The target was PaaI, a bacterial acyl-coenzyme A thioesterase. Its site combined a helix near the N-terminus with neighbouring β-strands, and the binder was a 124-residue nanobody. All structures, gains and losses described here were computational estimates rather than measurements.

Target sequence: MTPDERATRSAAAMWAGDAASQHMGMTIDEIAPGRAVLSMQVQPHHLNGHGICHGGFIFTLADSAFAFACNSYNQLTVAQENQITFLAPGRAGERLTATALEQVRAGRSGVYDVTVTGDDGRTVALMRGLSRSVRGQHFAEETSADGQGRP

Starting binder sequence: AVQLQASGGGFVQPGGSLRLSCAASGFTFDEQRFGWFRQAPGKEREFVSYIYKFGFITYYEDSVKGRFTISRDNSKNTVYLQMNSLRAEDTATYYCAAASEFIRFEEPNEYKYWGQGTQVTVSS

Predicted structure:
């Protein structure tokens, strides 16, 4: 199994039980080892009292992209810390895209940067996520002595 | 040359089933994303279903969720659309399409490769 195929299969296994991301209307647009792109349409029930996307839902989108990126190695991985900075509003009717990229993975720890962009490519938010791998797999995979089953 | 051939259309009564096939050649099949689209007379092509590379991630237009299933057989270089509980509004020409890169999967103009259509007619 290639690292790219493993990443895709890990994401599908995670997605099957991800009621939160599905409820928000997210899609997994791209997945690769240490990388995920998720997006969602800003719908009326996402809006705050100012008529723009609630910051908490922008954070949820960024957090999901982070989660799929750090779990792309078929090793259960949880969020330890997330920090988000909001730079522009998410507009009603707009499709917001979160791109999560691994910066470093060392032992059980990972650092990921997530950029949330609007339809025109402007930066809506930036998030830094810190991950921690824990025991377990998303799907059954044989342990490889040559490292093919584990990054 | 890249070729996509859609087949399996036909006439069926409401509530019936059909299975569409899209045979692909001329590229590395496992790395392609595939979409099914449909077009009724006088209407624009609309998104039906999508399957990501390797076949683990799929999406459906809301009106077909639970009734249609997209799948792929990488050993046969073929994508399938199993259509169950067919309705009159499913009547259309169905097209398969492929992309090698990230695209908005609901947007037909982003797919590089297109098959010829196969007609599905749901009528009593």
């Amino acid at each position: 199994m290639t690292p790219d195929e493993r990443a895709t299969r890990s994401a599908a296994a995670m997605w099957a039980g991800d009621a939160a991301s599905q409820h928000m209307g997210m899609t997994i647009d791209e997945i690769a080892p240490g990388r995920a792109v998720l997006s969602m349409q800003v719908q009326p029930h996402h809006l705050n009292g100012h008529g723009i996307c609630h910051g908490g839902f922008i954070f949820t989108l960024a957090d999901s992209a982070f989660a799929f990126a750090c779990n792309s190695y078929n090793q259960l991985t949880v969020a330890q810390e997330n920090q988000i900075t909001f730079l522009a509003p998410g507009r009603a009717g707009e499709r917001l895209t979160a791109t999560a990229l691994e910066q470093v993975r060392a032992g059980r720890s990972g650092v990921y940067d997530v950029t949330v962009t609007g339809d025109d490519g402007r930066t809506v938010a930036l998030m830094r996520g810190l991950s921690r791998s824990v025991r377990g797999q998303h799907f059954a995979e044989e342990t490889s002595a040559d490292g093919q089953g584990r990054p | 040359a890249v070729q996509l051939q859609a087949s399996g259309g036909g006439f069926v009564q409401p509530g019936g089933s059909l299975r569409l096939s899209c045979a692909a050649s001329g590229f590395t099949f496992d790395e392609q994303r595939f979409g099914w689209f449909r077009q009724a007379p006088g209407k624009e092509r609309e998104f039906v279903s999508y399957i990501y590379k390797f076949g683990f991630i799929t999406y459906y237009e809301d009106s077909v969720k639970g009734r249609f299933t997209i799948s792929r057989d990488n050993s046969k270089n073929t994508v399938y659309l199993q259509m169950n509980s067919l309705r009159a509004e499913d009547t259309a020409t169905y097209y398969c399409a492929a992309a090698s890169e990230f695209i908005r999967f609901e947007e037909p103009n982003e797919y590089k490769y297109w098959g010829q259509g196969t007609q599905v007619t749901v009528s009593s």

With both chains numbered sequentially rather than by an antibody scheme, the target's helix presented D4, E5, T8 and R9, and its strands presented T27 through I31, along with V37, S39 and R95. Each round altered the best design so far, called the reference.

In round 1, F56Y, applied to the starting binder, yielded tighter predicted binding. The phenylalanine in CDR2 had rested against target T8 and R9. Tyrosine kept both contacts, and also packed against target E5 and hydrogen-bonded to it, a plausible benefit of placing a hydroxyl near a carboxylate. Elsewhere, binder Y59 lost its packing on target I28, and binder R104 switched its salt bridge from target D29 to D119. This variant became the reference.

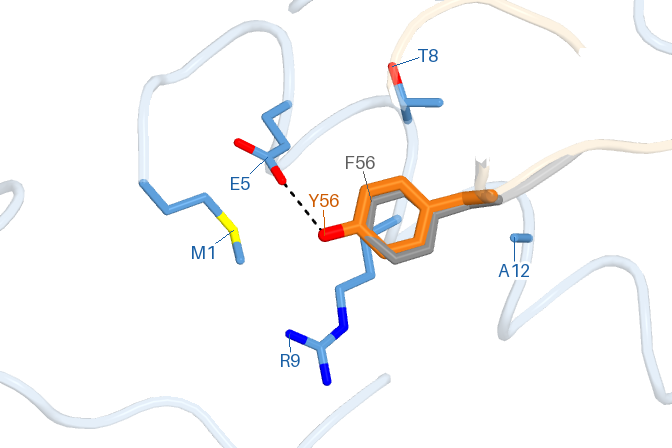
F56Y beside target E5, T8 and R9, with the old side chain gray, the new one orange and target residues blue. In every panel, a dashed line is a polar contact in that particular model; the text follows the consensus of the predictions, so the two can differ.

Round 2 changed the same position with Y56N, and the predicted outcome was a steep decline. The binder could no longer be placed reliably on the target. Asparagine can form hydrogen bonds, but it probably lacked the reach and broad ring that tyrosine had laid across target E5, T8 and R9.

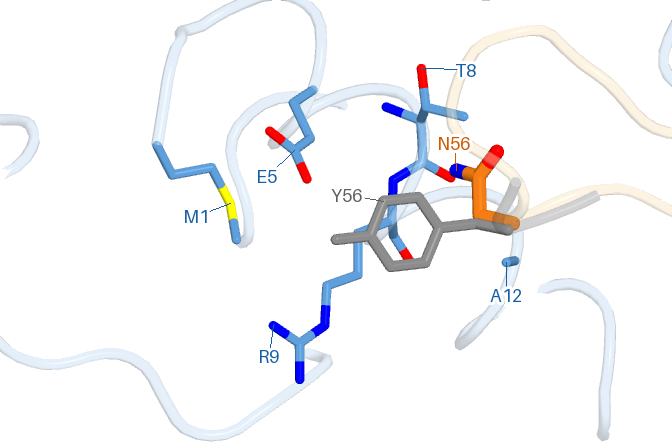
Y56N, overlaid on the earlier pose, near target E5, T8 and R9.

For F54K, in round 3, the computed result was much weaker binding. This CDR2 phenylalanine had covered target D4, E5 and T8, and with lysine no dependable arrangement emerged. A positive charge might seem suited to two acidic neighbours, but it apparently could not make up for the ring's packing.

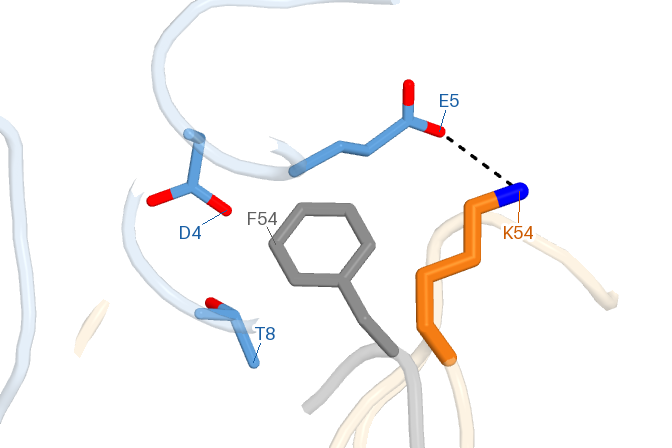
F54K near target D4, E5 and T8.

In the presence of F54S+I57S, in round 4, modelled binding appeared greatly diminished. Binder F54 had lain against the helix, while I57 had spanned target T8 and I28, linking helix and strand. Two small serines left the binding mode uncertain, presumably by removing nonpolar surface, although neither replacement could be blamed individually.

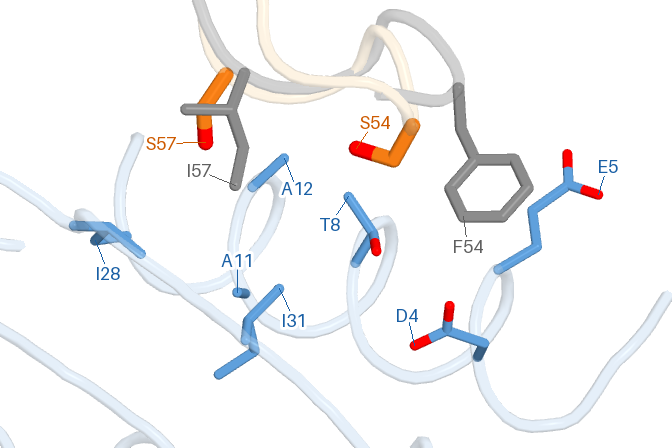
F54S+I57S, overlaid on the earlier pose, near target D4, E5, T8 and I28.

Round 5 checked E31Y+R104D in silico, and it looked like a major downgrade. In CDR1, tyrosine removed a negative charge close to target D4 but only grazed that residue. In CDR3, aspartate gave up arginine's salt bridge to target D119 and found no lasting partner. Binder Y52 also lost its packing on target I31, binder K53 its salt bridge to target D4, and binder I57 its packing on target T8. The two replacements' shares could not be separated.

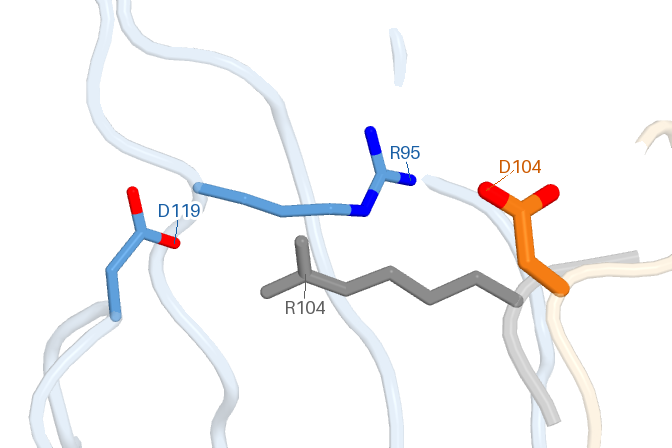
R104D near target R95 and D119.

R104E, applied alone in round 6, yielded a far looser binder in the prediction. The salt bridge to target D119 disappeared, and glutamate scarcely reached target R95. An acid here was thus costly by itself, suggesting that charge reversal had also contributed to the preceding result.

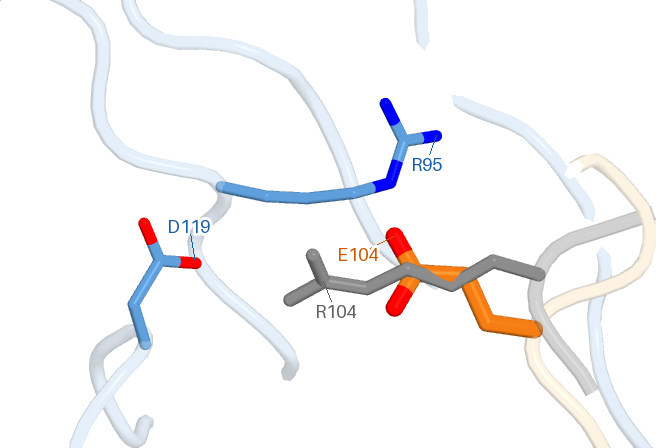
R104E near target R95 and D119.

The change in round 7 was R33Y, and the outcome for predicted binding was a sharp fall. This CDR1 arginine had formed a salt bridge with target E30, which neutral tyrosine could not reproduce. No convincing complex was obtained, hinting that the charge pair helped to anchor the nanobody.

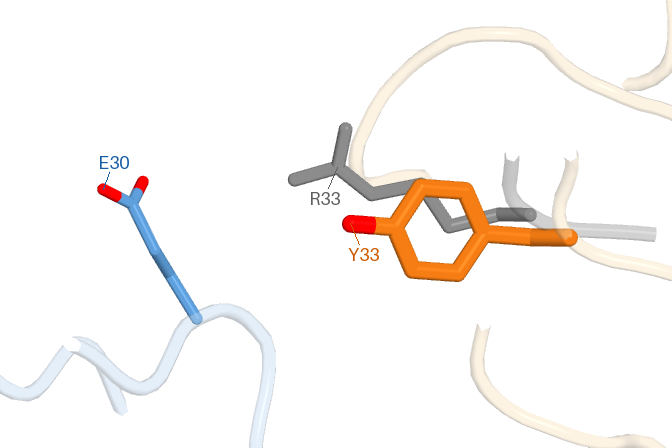
R33Y near target E30.

Computing F54Y in round 8 gave tighter binding. Unlike lysine or serine, tyrosine retained the ring against target D4, E5 and T8, and it added a hydrogen bond to D4. Binder E31 also ceased to sit near the like charge of target D4, while binder R104 lost its bridge to target D119. The gain plausibly came from adding a polar contact without sacrificing packing. The reference now carried F54Y+F56Y.

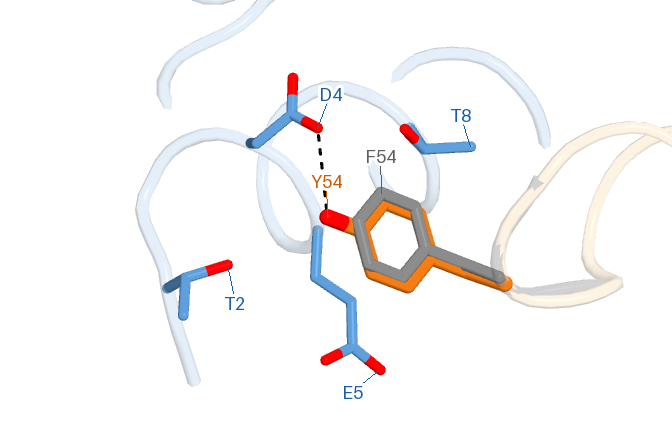
F54Y near target D4, E5 and T8.

With D30S+F102R present in round 9, predicted binding appeared enhanced. Binder position 30, in CDR1, made no persistent contact before or after. In CDR3, F102 had leaned on target D29 and E30, whereas arginine lay against E30 and V37. A positive side chain may have suited this acidic stretch, though it formed no salt bridge and this round alone could not assign credit. Both replacements entered the reference.

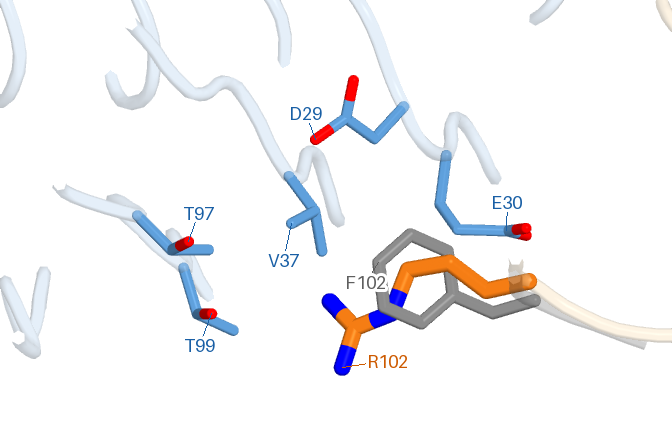
F102R near target D29, E30 and V37.

Checked computationally in round 10, R104Y looked like a downgrade. In the current reference, binder R104 made a salt bridge to target D29 and a hydrogen bond to S39, and packed against R95 despite their shared charge. Tyrosine preserved only the packing. Relief from repulsion seemingly did not repay the loss of two polar contacts.

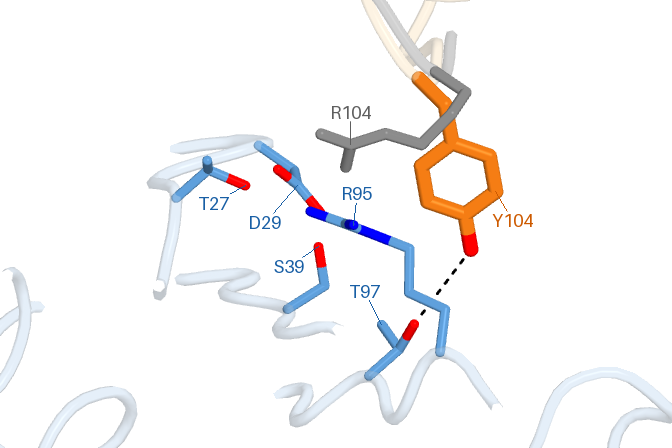
R104Y near target D29, S39 and R95.

R102F, applied in round 11, yielded looser predicted binding. The restored phenylalanine contacted target D29 and E30 instead of E30 and V37, and binder R104 traded its hydrogen bond with target S39 for one with T97. Because binder S30 stayed in place, this comparison isolated position 102 and favored arginine there.

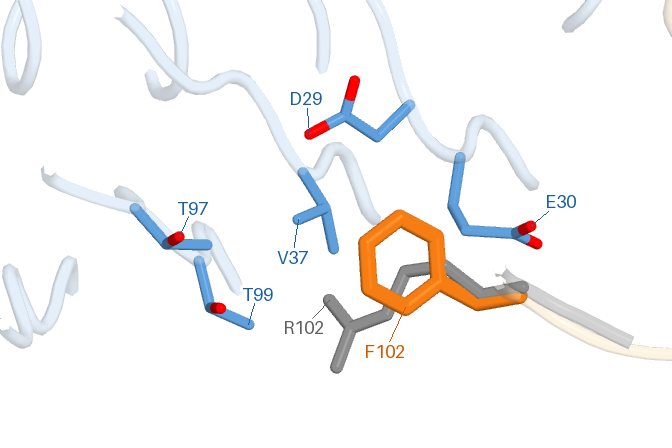
R102F near target D29, E30 and V37.

Round 12 introduced Y52G+R104Y, and the computed outcome was a large decline. Binder Y52, in CDR2, had packed against target T8, E30 and I31, with hydrogen bonds to E30 and the backbone of I31. The variant had no trustworthy placement. Since R104Y alone had been milder and had kept a defined complex, removing the Y52 side chain probably caused the extra damage.

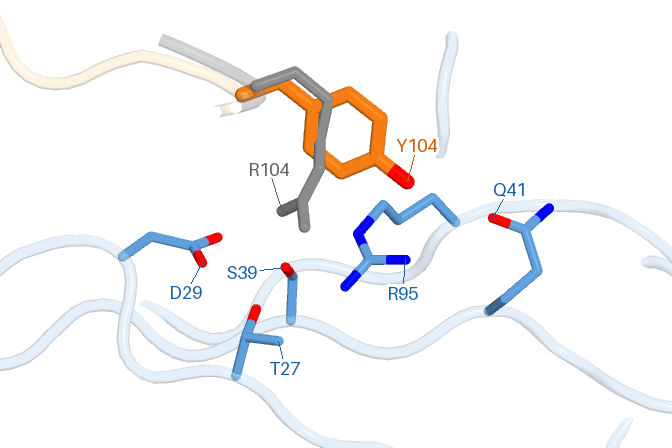
R104Y, with the variant overlaid on the earlier pose, near target D29, S39 and R95.

For F105N, in round 13, binding was computed to be weaker. The CDR3 phenylalanine had rested on target T27, which the smaller, polar asparagine only brushed. Binder R104 also exchanged its bonds to target D29 and S39 for a salt bridge to D119, and binder Y59 gained packing on target W15. The decline could have reflected both the missing ring and this rearrangement.

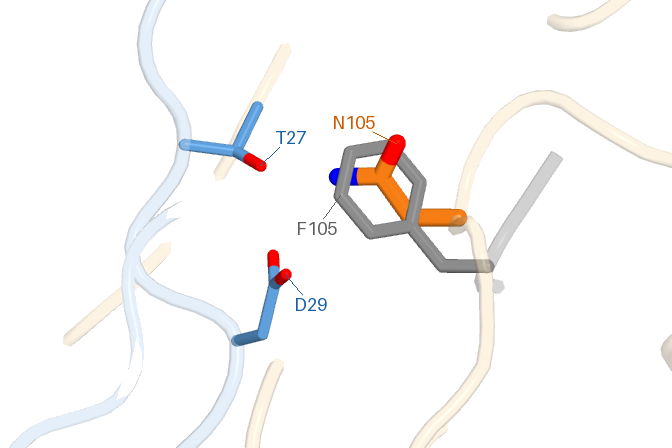
F105N near target T27 and D29.

In the presence of Y52G+Y54F, in round 14, predicted binding appeared severely reduced. The binder's position became uncertain. Phenylalanine lacked the hydroxyl for bonding to target D4, but earlier designs had docked with F54. The likelier main cause was therefore glycine at 52, which removed a link between the target's helix and strand and may have loosened CDR2.

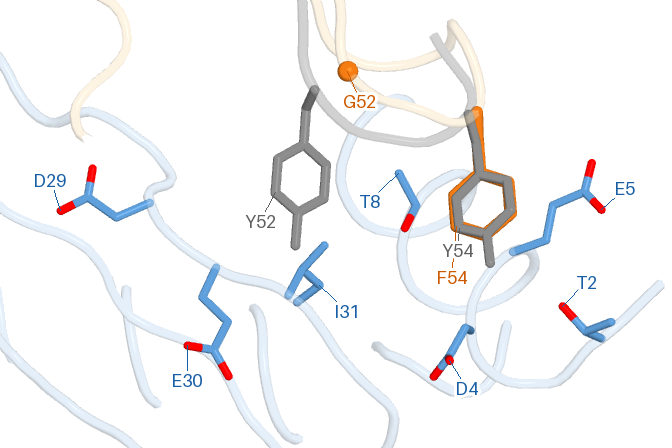
Y52G+Y54F near target D4, T8, E30 and I31.

Round 15 checked Y59L in silico, and it looked like a substantial downgrade. This CDR2 tyrosine had lain against target T27 and hydrogen-bonded to the backbone of I28. Leucine offered neither a flat ring nor a hydroxyl, and with no reliable complex to inspect, it remained unclear which loss mattered more.

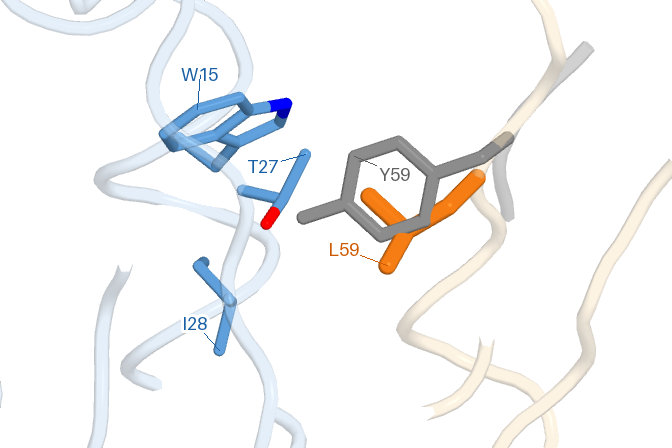
Y59L near target W15, T27 and I28.

Y56F, applied in round 16, yielded a binder predicted to hold less tightly. The ring still met target T8 and R9 but no longer engaged E5. Binder K53 also lost its salt bridge to target D4, and binder Y54 lost its hydrogen bond to target D4 and its packing on T8. One hydroxyl thus seemed to help seat the neighbouring loop residues on the helix.

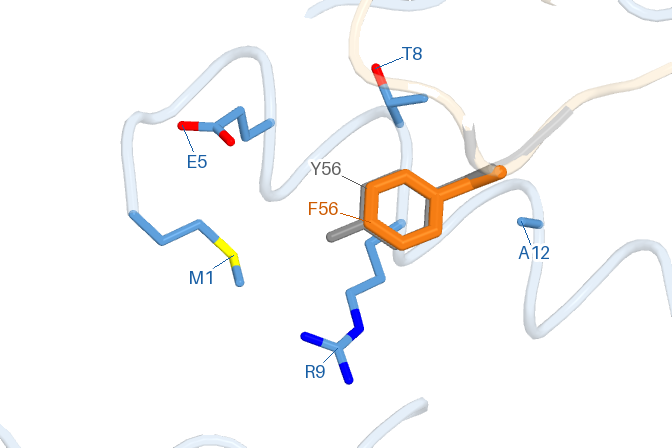
Y56F near target E5, T8 and R9.

The best design overall was the reference from round 9, carrying D30S+F54Y+F56Y+F102R. It ranked far above the start in predicted binding, and its interface was modelled with confidence.

Final binder sequence: AVQLQASGGGFVQPGGSLRLSCAASGFTFSEQRFGWFRQAPGKEREFVSYIYKYGYITYYEDSVKGRFTISRDNSKNTVYLQMNSLRAEDTATYYCAAASERIRFEEPNEYKYWGQGTQVTVSS

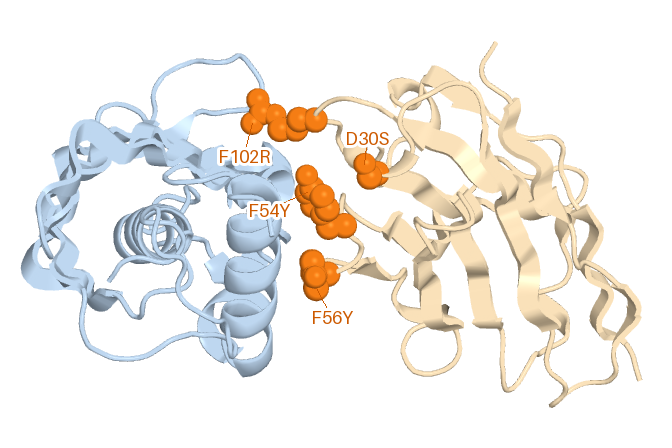
The whole final complex, with the target pale blue, the binder pale orange and side chains that differ from the start as orange spheres.

Against the target's helix, the predictions favored tyrosines at binder positions 54 and 56, whose rings covered T8 while their hydroxyls could bond to D4 and E5. Binder K53 added a salt bridge there, though it was never varied. Toward the strand, they favored binder Y52 and Y59, which combined packing with hydrogen bonds to the target's backbone, and a ring at 105 over target T27. Binder I57 supplied nonpolar packing between helix and strand, but like Y52 it was replaced only in combination.

Around target D29 and E30, the predictions favored arginines at binder positions 33, 102 and 104, while S30 had no demonstrated role. The changes to avoid were an acid at 104, aromatic replacements for those arginines, loss of the hydroxyl at 54 or 56, and small or non-aromatic side chains in place of the interface rings.